Mutating a nanobody against the B5 domain of phenylalanine--tRNA ligase

The target is the B5 domain of the phenylalanine--tRNA ligase beta subunit from Clostridium tetani.

Target sequence: IKERNLKVDSNWMNKFLGTDISKEDMKEYLDRLELKTDVEGDTLNITVPTFRSDIVLKQDVAEEIARIYGYNNIPT

Starting nanobody (VHH), numbered sequentially rather than by an antibody scheme: DVQLVESGGGLVQPGGSLRLSCAASESILRHHFMAWYRQGPGEQRELVAVITVGGNTDYADSVKGRFTISRDNAKNMVYLLMSNLRPEDTAVYYCNRLRRDPWGQGTQVTVSS

All structures and binding effects described here are computed predictions, not measurements.

Candidate 1. The starting nanobody, our initial working design, receives T52→V and R100→K. T52 in CDR2 rests against target F16, and R100 in CDR3 forms a salt bridge with target D54. With these mutations, affinity will probably decrease, so neither is kept. V52 still meets target F16 and binder F33 gains contact with target Y71, while K100 pairs with target E63 instead of D54. Losing the link to D54 may be the cost, though the two mutations are not tested separately.

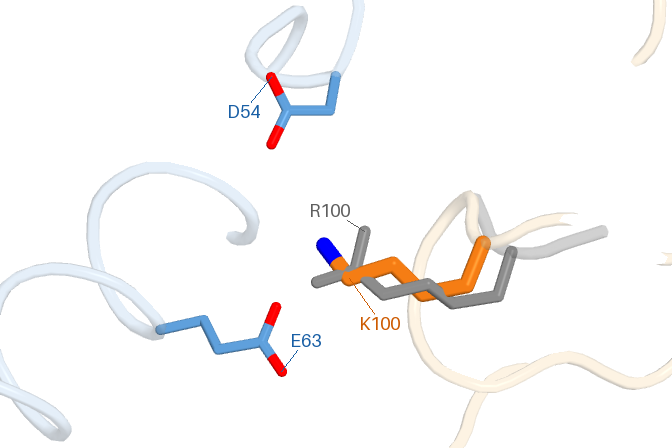
R100→K near target D54 and E63, with the old side chain gray, the new one orange and target residues blue. Dashes in these pictures mark polar contacts in a single prediction; the description keeps to bonds found in a majority of the models.

Candidate 2. The mutations are N56→G, D58→S and L98→R. In CDR2, N56 hydrogen-bonds to the target backbone at K15 and F16, D58 hydrogen-bonds to target Q59, and both lie against F16. L98 in CDR3 touches target E63. This binder is predicted to engage the target far less tightly than the working design does, and is dropped. It cannot be placed reliably on the target, perhaps because shortening both CDR2 side chains removes bonds that position the loop.

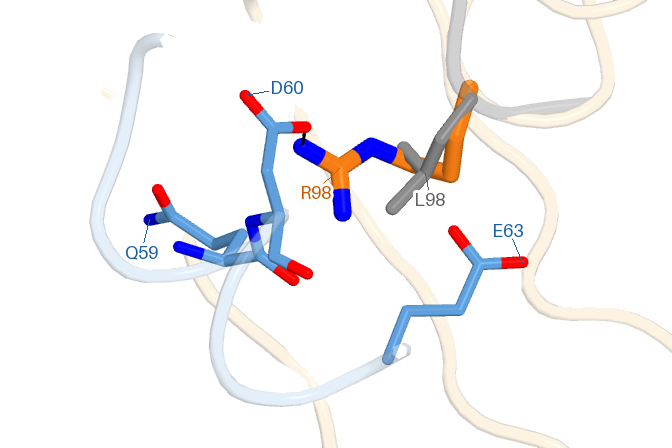
L98→R with target Q59, D60 and E63.

Candidate 3. F33→D is paired with N56→L. F33 in CDR1 nestles among target F16, L17, A62, E63 and A66, while N56 bonds to the target backbone. In this variant, the binder's predicted hold is much weaker, and the working design stands. No dependable binding mode emerges. Aspartate would put a negative charge in a largely nonpolar patch beside a glutamate, and a leucine side chain cannot make hydrogen bonds, so either could be responsible.

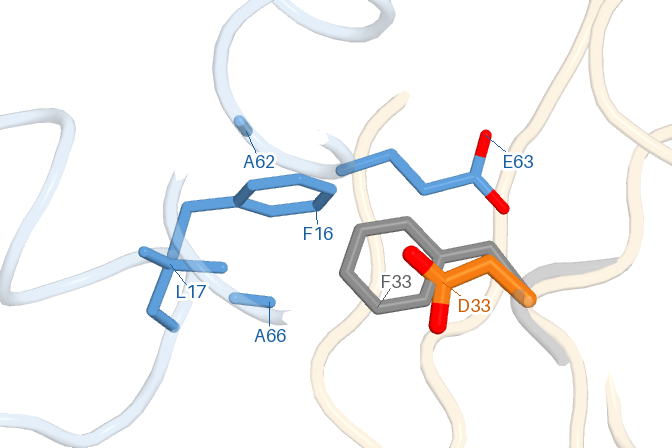
F33→D laid onto the earlier design's pose, among target F16, L17, A62, E63 and A66.

Candidate 4. CDR3 receives L98→R, R99→Y and D101→E. L98 leans on target E63, R99 touches target D54 and V56 and forms a salt bridge with D60, and D101 has no consistent contact. With these mutations, affinity will probably increase, and all three enter the working design.

R98 forms salt bridges with target D54, E63 and E64 and lies against D60. Y99 rests on target V56, and E101 finds no steady partner. Elsewhere, binder H32 hydrogen-bonds to target R67, the backbone of binder F33 bonds to target E63, and binder D58 switches its hydrogen bond from target Q59 to W12. A positive charge within the acidic cluster plausibly outweighs repulsion from nearby target R52 and R67, though the gain belongs to the mutations as a set. Candidate 2 also contains L98→R, which shows how much the accompanying changes matter.

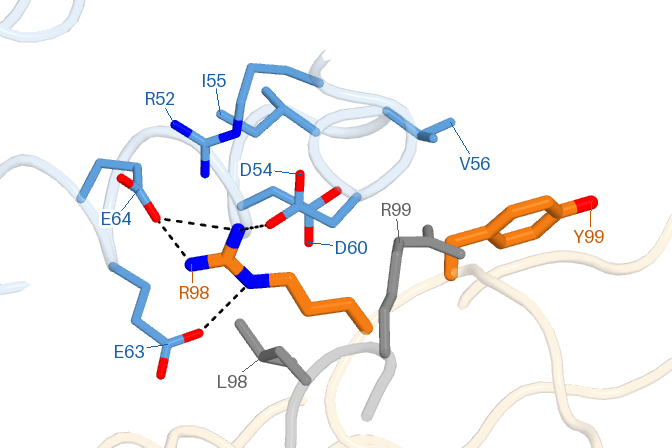
L98→R and R99→Y with target R52, D54, V56, D60, E63 and E64.

Candidate 5. Next come N56→W and Y99→H. N56 now bonds to the backbone of target F16, and Y99 contacts target V56. The binder bearing them is expected to engage far less tightly than the working design, so both are discarded. Its position on the target is uncertain. Tryptophan may be too bulky beside the target backbone, and histidine may cover valine less well than tyrosine does.

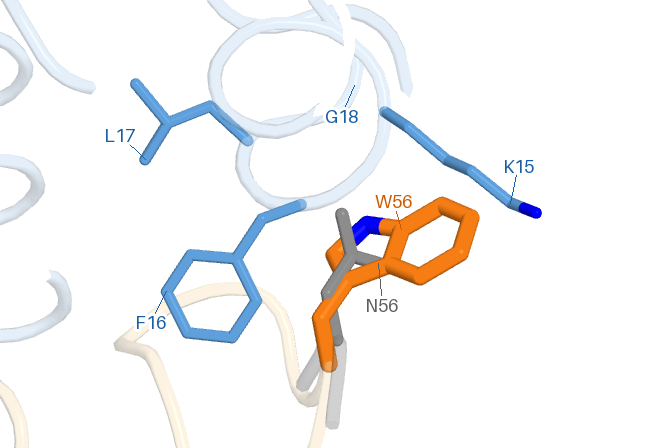
N56→W beside target K15, F16, L17 and G18.

Candidate 6. R98→N and Y99→V replace the arginine bridging target D54, E63 and E64 and the ring lying on target V56. In this variant, the modelled hold is much weaker, and neither mutation is retained. No well-defined complex is found. Asparagine lacks both the charge and the reach of arginine, a likely handicap among acidic residues, and the smaller valine may add to the loss.

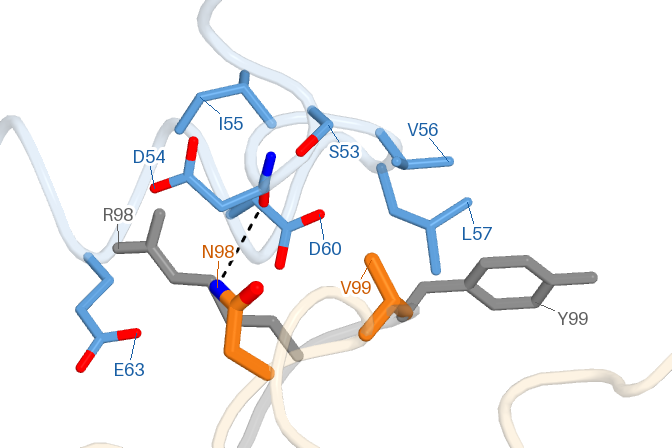
R98→N and Y99→V with target D54, V56, L57, D60 and E63.

Candidate 7. V50→F enlarges a CDR2 residue that sits against target F16 and Q59, while R98→L restores the original leucine opposite the acidic cluster. With this pair, affinity will probably fall sharply, so the working design stays. The binder settles into no reliable orientation. Leucine cannot form arginine's salt bridges, but the starting design tolerates it, which suggests that crowding by F50 also contributes.

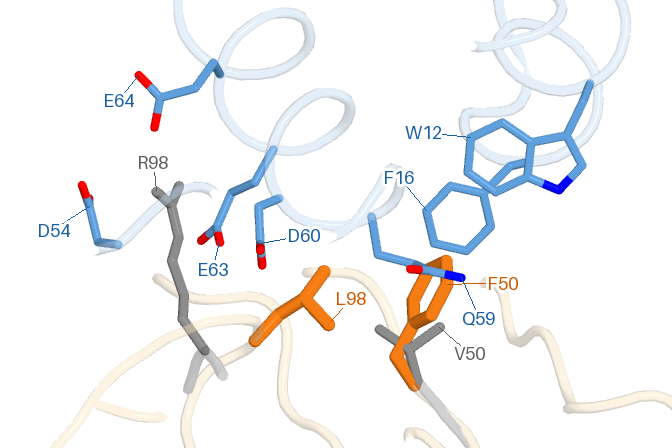
R98→L and V50→F laid onto the earlier design's pose, with target F16, D54, Q59, E63 and E64.

Candidate 8. F33→Y adds a hydroxyl to the ring seated among target F16, L17, A62, E63 and A66, and Y99→F removes one from the ring on target V56. This binder is predicted to engage far less tightly than the working design and is set aside. Its contacts cannot be read with confidence. Burying a hydroxyl in a nonpolar patch could be costly, although the change at binder position 99 may matter too. Even conservative mutations can have large predicted effects.

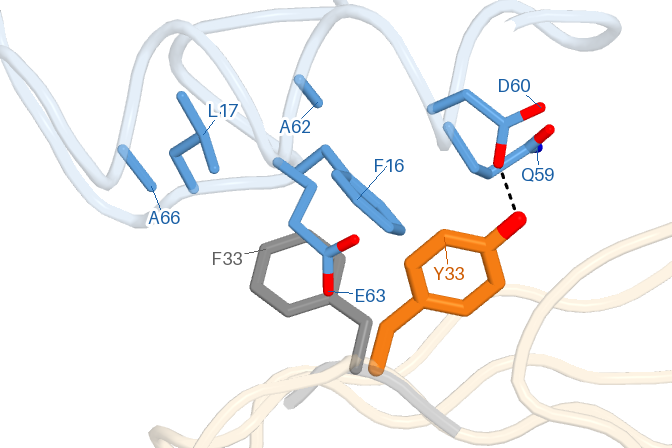
F33→Y with target F16, L17, A62, E63 and A66.

Candidate 9. F33→W alters the same CDR1 ring, and R100→Q replaces an arginine that now simply rests against target D54. In this variant, the computed hold is much weaker, and neither is adopted. W33 keeps the phenylalanine's contacts and hydrogen-bonds to target Y71, while Q100 bonds to the backbone of target D54. However, binder H32, V50 and T52 lose their respective contacts with target R67, Q59 and F16. The larger ring may push its neighbours off the surface, costing more than the new bonds provide.

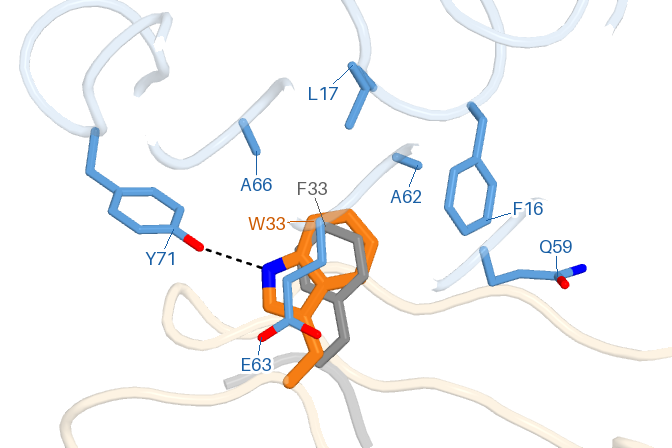
F33→W with target F16, L17, A62, E63, A66 and Y71.

Candidate 10. The mutations are H31→F, N56→R and R97→L. H31 in CDR1 grazes target E63 and R67, N56 bonds to the backbone of target F16, and R97 in CDR3 sits near the like charge of target R67. With these changes, affinity will probably stay about the same, so the working design is unchanged. R56 bonds to the target backbone at K15 and F16 and reaches L17 and G18, while F31 and L97 make only glancing contact. These apparently favorable changes do not explain the lack of a gain.

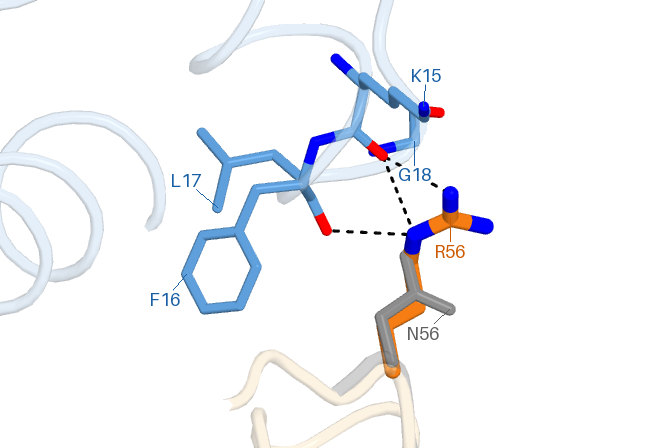
N56→R beside target K15, F16, L17 and G18.

Candidate 11. V50→A trims the side chain facing target F16 and Q59, and N56→R again replaces the asparagine bonded to the target backbone. The binder bearing both is predicted to engage more tightly than the working design, and takes its place. A50 keeps the valine's partners, R56 makes the same contacts as in candidate 10, and binder D58 regains its hydrogen bond to target Q59. Since N56→R brings no net gain in that earlier combination, the smaller residue at 50 may help CDR2 settle, but neither mutation is tested alone.

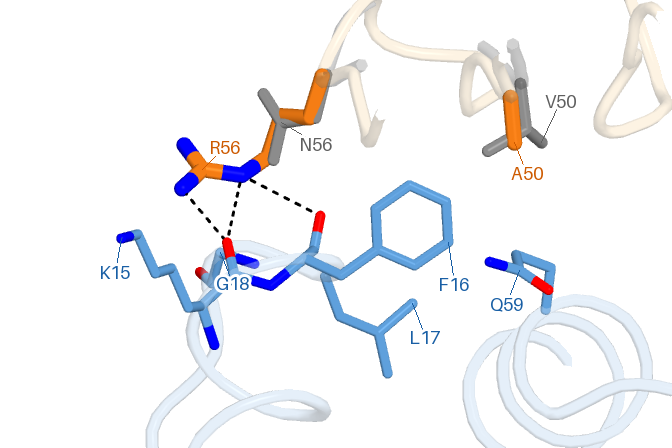
N56→R and V50→A with target K15, F16, L17, G18 and Q59.

Candidate 12. L29→I changes a CDR1 residue with no lasting target contact, and R97→L changes the arginine near target R67. In this variant, the predicted hold is stronger, and both mutations join the working design. I29 still has no steady partner and L97 only brushes target E63, but binder H32 gains a hydrogen bond to that glutamate. Relief of charge repulsion is a plausible reason. Because candidate 10 also includes R97→L, any such benefit seems to depend on the other residues present.

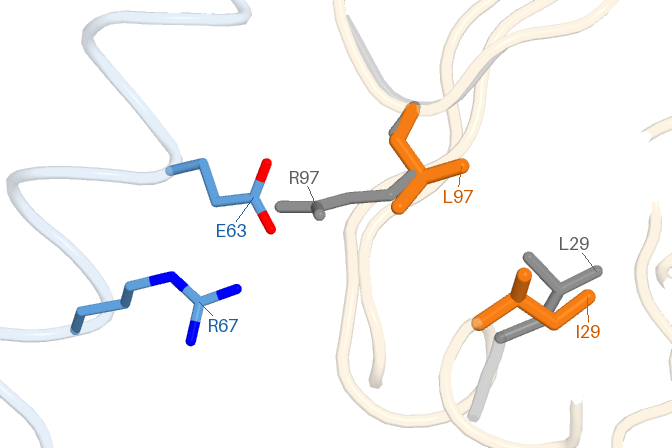
R97→L and L29→I with target E63 and R67.

Candidate 13. This candidate combines T57→L, L97→I and R98→Q. T57 in CDR2 and L97 lightly touch target F16 and E63, respectively. R98 bridges the acidic cluster and by now also bonds to the backbone of target D54. With these mutations, affinity will probably drop steeply, so none is kept. The model offers no trustworthy placement. Glutamine can hydrogen-bond but cannot form salt bridges, making the lost charge the leading suspect.

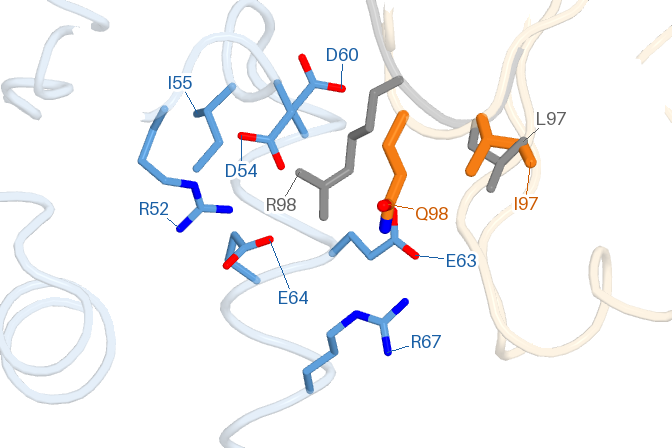
R98→Q and L97→I laid onto the earlier design's pose, with target R52, D54, D60, E63, E64 and R67.

Candidate 14. A50→M lengthens the residue against target F16 and Q59, and Y99→I replaces a ring that now spans target V56 and L57. This binder is expected to engage far less tightly than the working design and is not carried forward. M50 touches only target Q59, and I99 only target V56. Binder D58 also loses target W12, and R98 loses its bond to the target backbone. Methionine may wedge CDR2 away, while isoleucine appears to cover less surface than tyrosine.

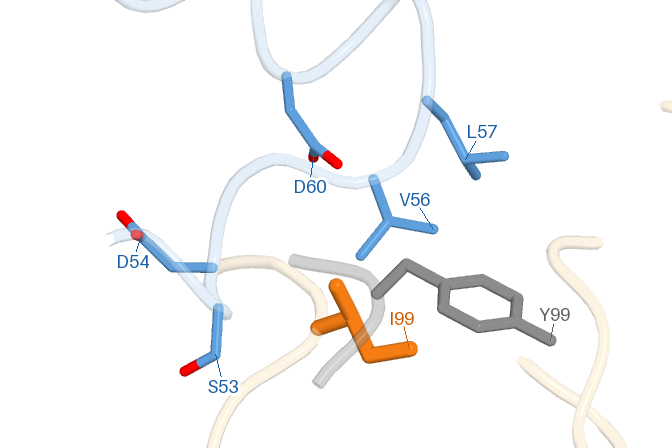
Y99→I with target S53, D54, V56, L57 and D60.

Candidate 15. F33→I, D58→I and R100→K are made together. F33 fills the nonpolar patch, D58 hydrogen-bonds to target W12 and Q59 and touches F16, and R100 lies on target D54. In this variant, the modelled hold is much weaker, and the working design remains. With no convincing complex to inspect, the reasons are tentative: branched isoleucine may fit poorly where a flat ring sat, and it cannot reproduce aspartate's hydrogen bonds.

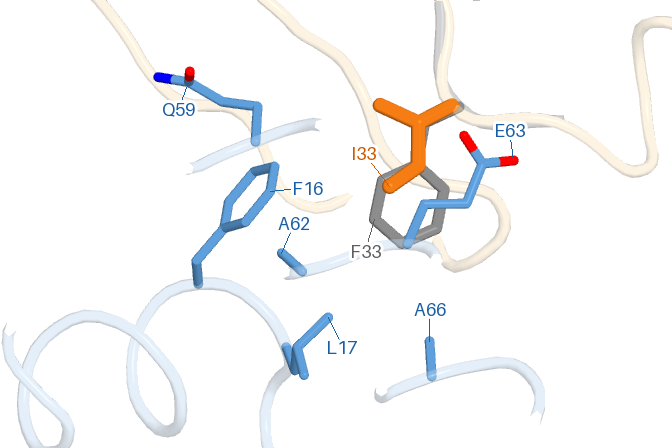
F33→I laid onto the earlier design's pose, among target F16, L17, A62, E63 and A66.

Candidate 16. The mutations are R56→A, L97→M and R100→H. R56 runs along target K15 to G18, L97 skims target E63, and R100 contacts target D54. With these changes, affinity will probably decrease greatly, so all are dropped. A56 hardly reaches target F16, M97 remains marginal, and H100 has no stable contact. Binder R98 also loses its contact with target D60 and its bond to the D54 backbone, and Y99 leaves target L57. Shortening both arginines probably loosens the interface beyond the mutated sites.

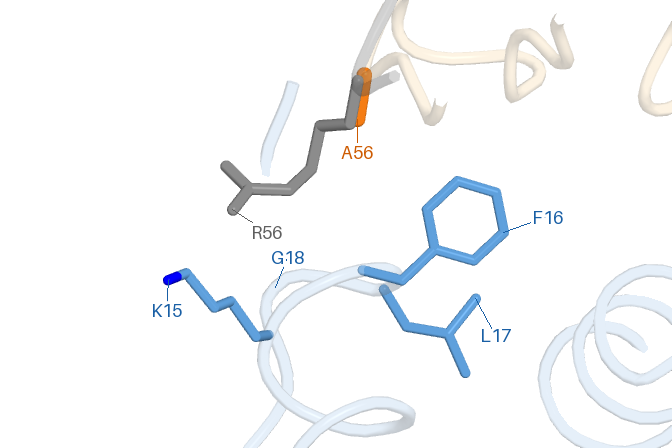
R56→A beside target K15, F16, L17 and G18.

Candidate 17. L97→V, R98→W and Y99→F rewrite consecutive CDR3 residues that respectively graze target E63, bridge the acidic cluster and cover target V56 and L57. The resulting binder is predicted to engage far less tightly than the working design, which is retained. No clear binding geometry appears. Tryptophan is large but uncharged, so the result fits a need for positive charge at binder position 98, although the neighbouring mutations may share the blame.

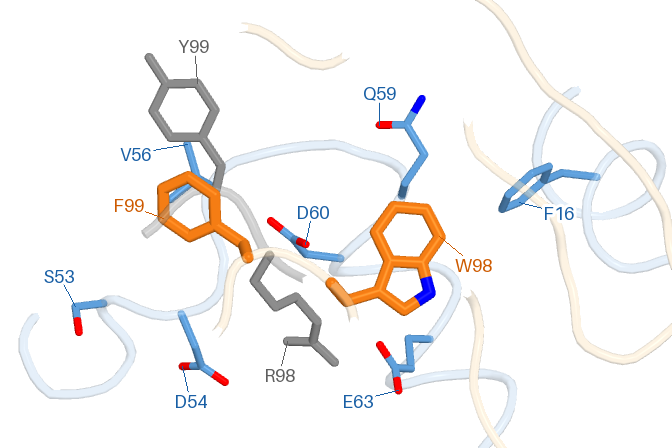
R98→W and Y99→F with target F16, D54, V56, Q59, D60 and E63.

Candidate 18. CDR2 receives A50→D and R56→L. A50 sits against target F16 and Q59, and R56 bonds to the target backbone at K15 and F16. In this variant, the expected hold is much weaker, and neither mutation is kept. The arrangement of the complex is unresolved. Aspartate would probably bury a charge in a tight space, while leucine offers the backbone no side-chain hydrogen bonds.

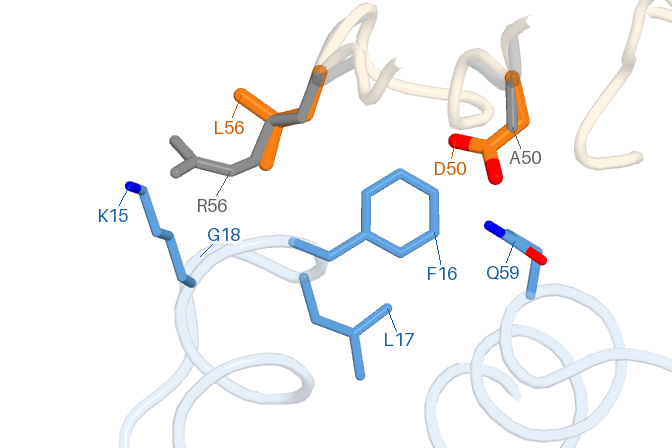
R56→L and A50→D laid onto the earlier design's pose, with target K15, F16, L17, G18 and Q59.

Candidate 19. F33→W, R56→T and T57→D change the ring in the nonpolar patch, the arginine along target K15 to G18, and a threonine just touching target F16. With these mutations, affinity will probably fall a long way, and the working design stands. The binder has no secure placement. Tryptophan may crowd the patch, as suspected in candidate 9, and threonine is probably too short to replace arginine. The added aspartate's effect cannot be separated from theirs.

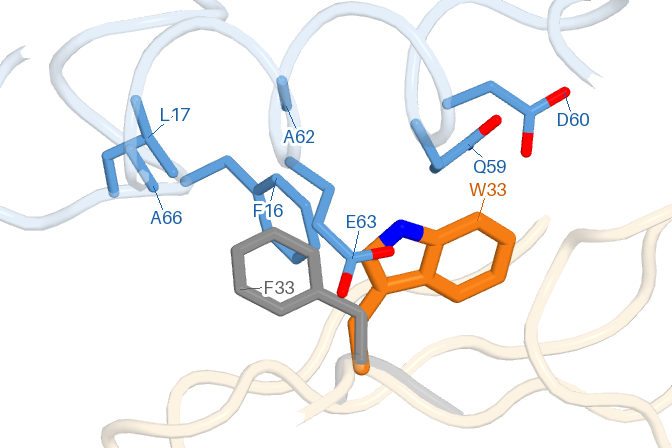
F33→W laid onto the earlier design's pose, among target F16, L17, A62, E63 and A66.

The best design overall is candidate 12, which is predicted to bind far more strongly than the starting nanobody and has a confidently modelled interface. It carries L29→I, V50→A, N56→R, R97→L, L98→R, R99→Y and D101→E.

Final sequence: DVQLVESGGGLVQPGGSLRLSCAASESIIRHHFMAWYRQGPGEQRELVAAITVGGRTDYADSVKGRFTISRDNAKNMVYLLMSNLRPEDTAVYYCNLRYREPWGQGTQVTVSS

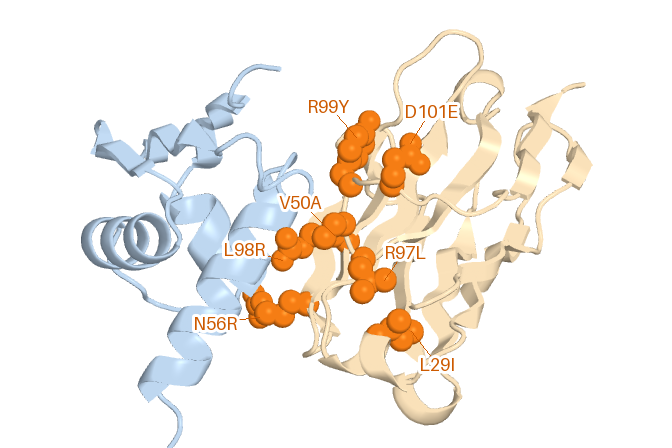
The whole final complex, with the target pale blue, the binder pale orange and side chains that differ from the start as orange spheres.

What this target wants from a binder has to be inferred from combinations, since every candidate changes several residues. In CDR1, the predictions favor phenylalanine at binder position 33, seated among target F16, L17, A62 and A66, with H32 hydrogen-bonding to target E63 and R67. In CDR2, they favor a small nonpolar residue at 50, a long hydrogen-bond donor such as arginine at 56 for the target backbone, and aspartate at 58 for target W12 and Q59. In CDR3, they favor uncharged leucine at 97, arginine at 98 for target D54, E63 and E64, tyrosine at 99 over target V56 and L57, and arginine at 100 against target D54.

The predictions disfavor combinations that remove the charge at binder position 98, alter the ring at 33, put bulk or charge at 50, or strip the hydrogen-bonding side chains from 56 and 58. They favor a binder that engages the nonpolar patch and the acidic cluster together, with no new contact gained at the expense of its neighbours.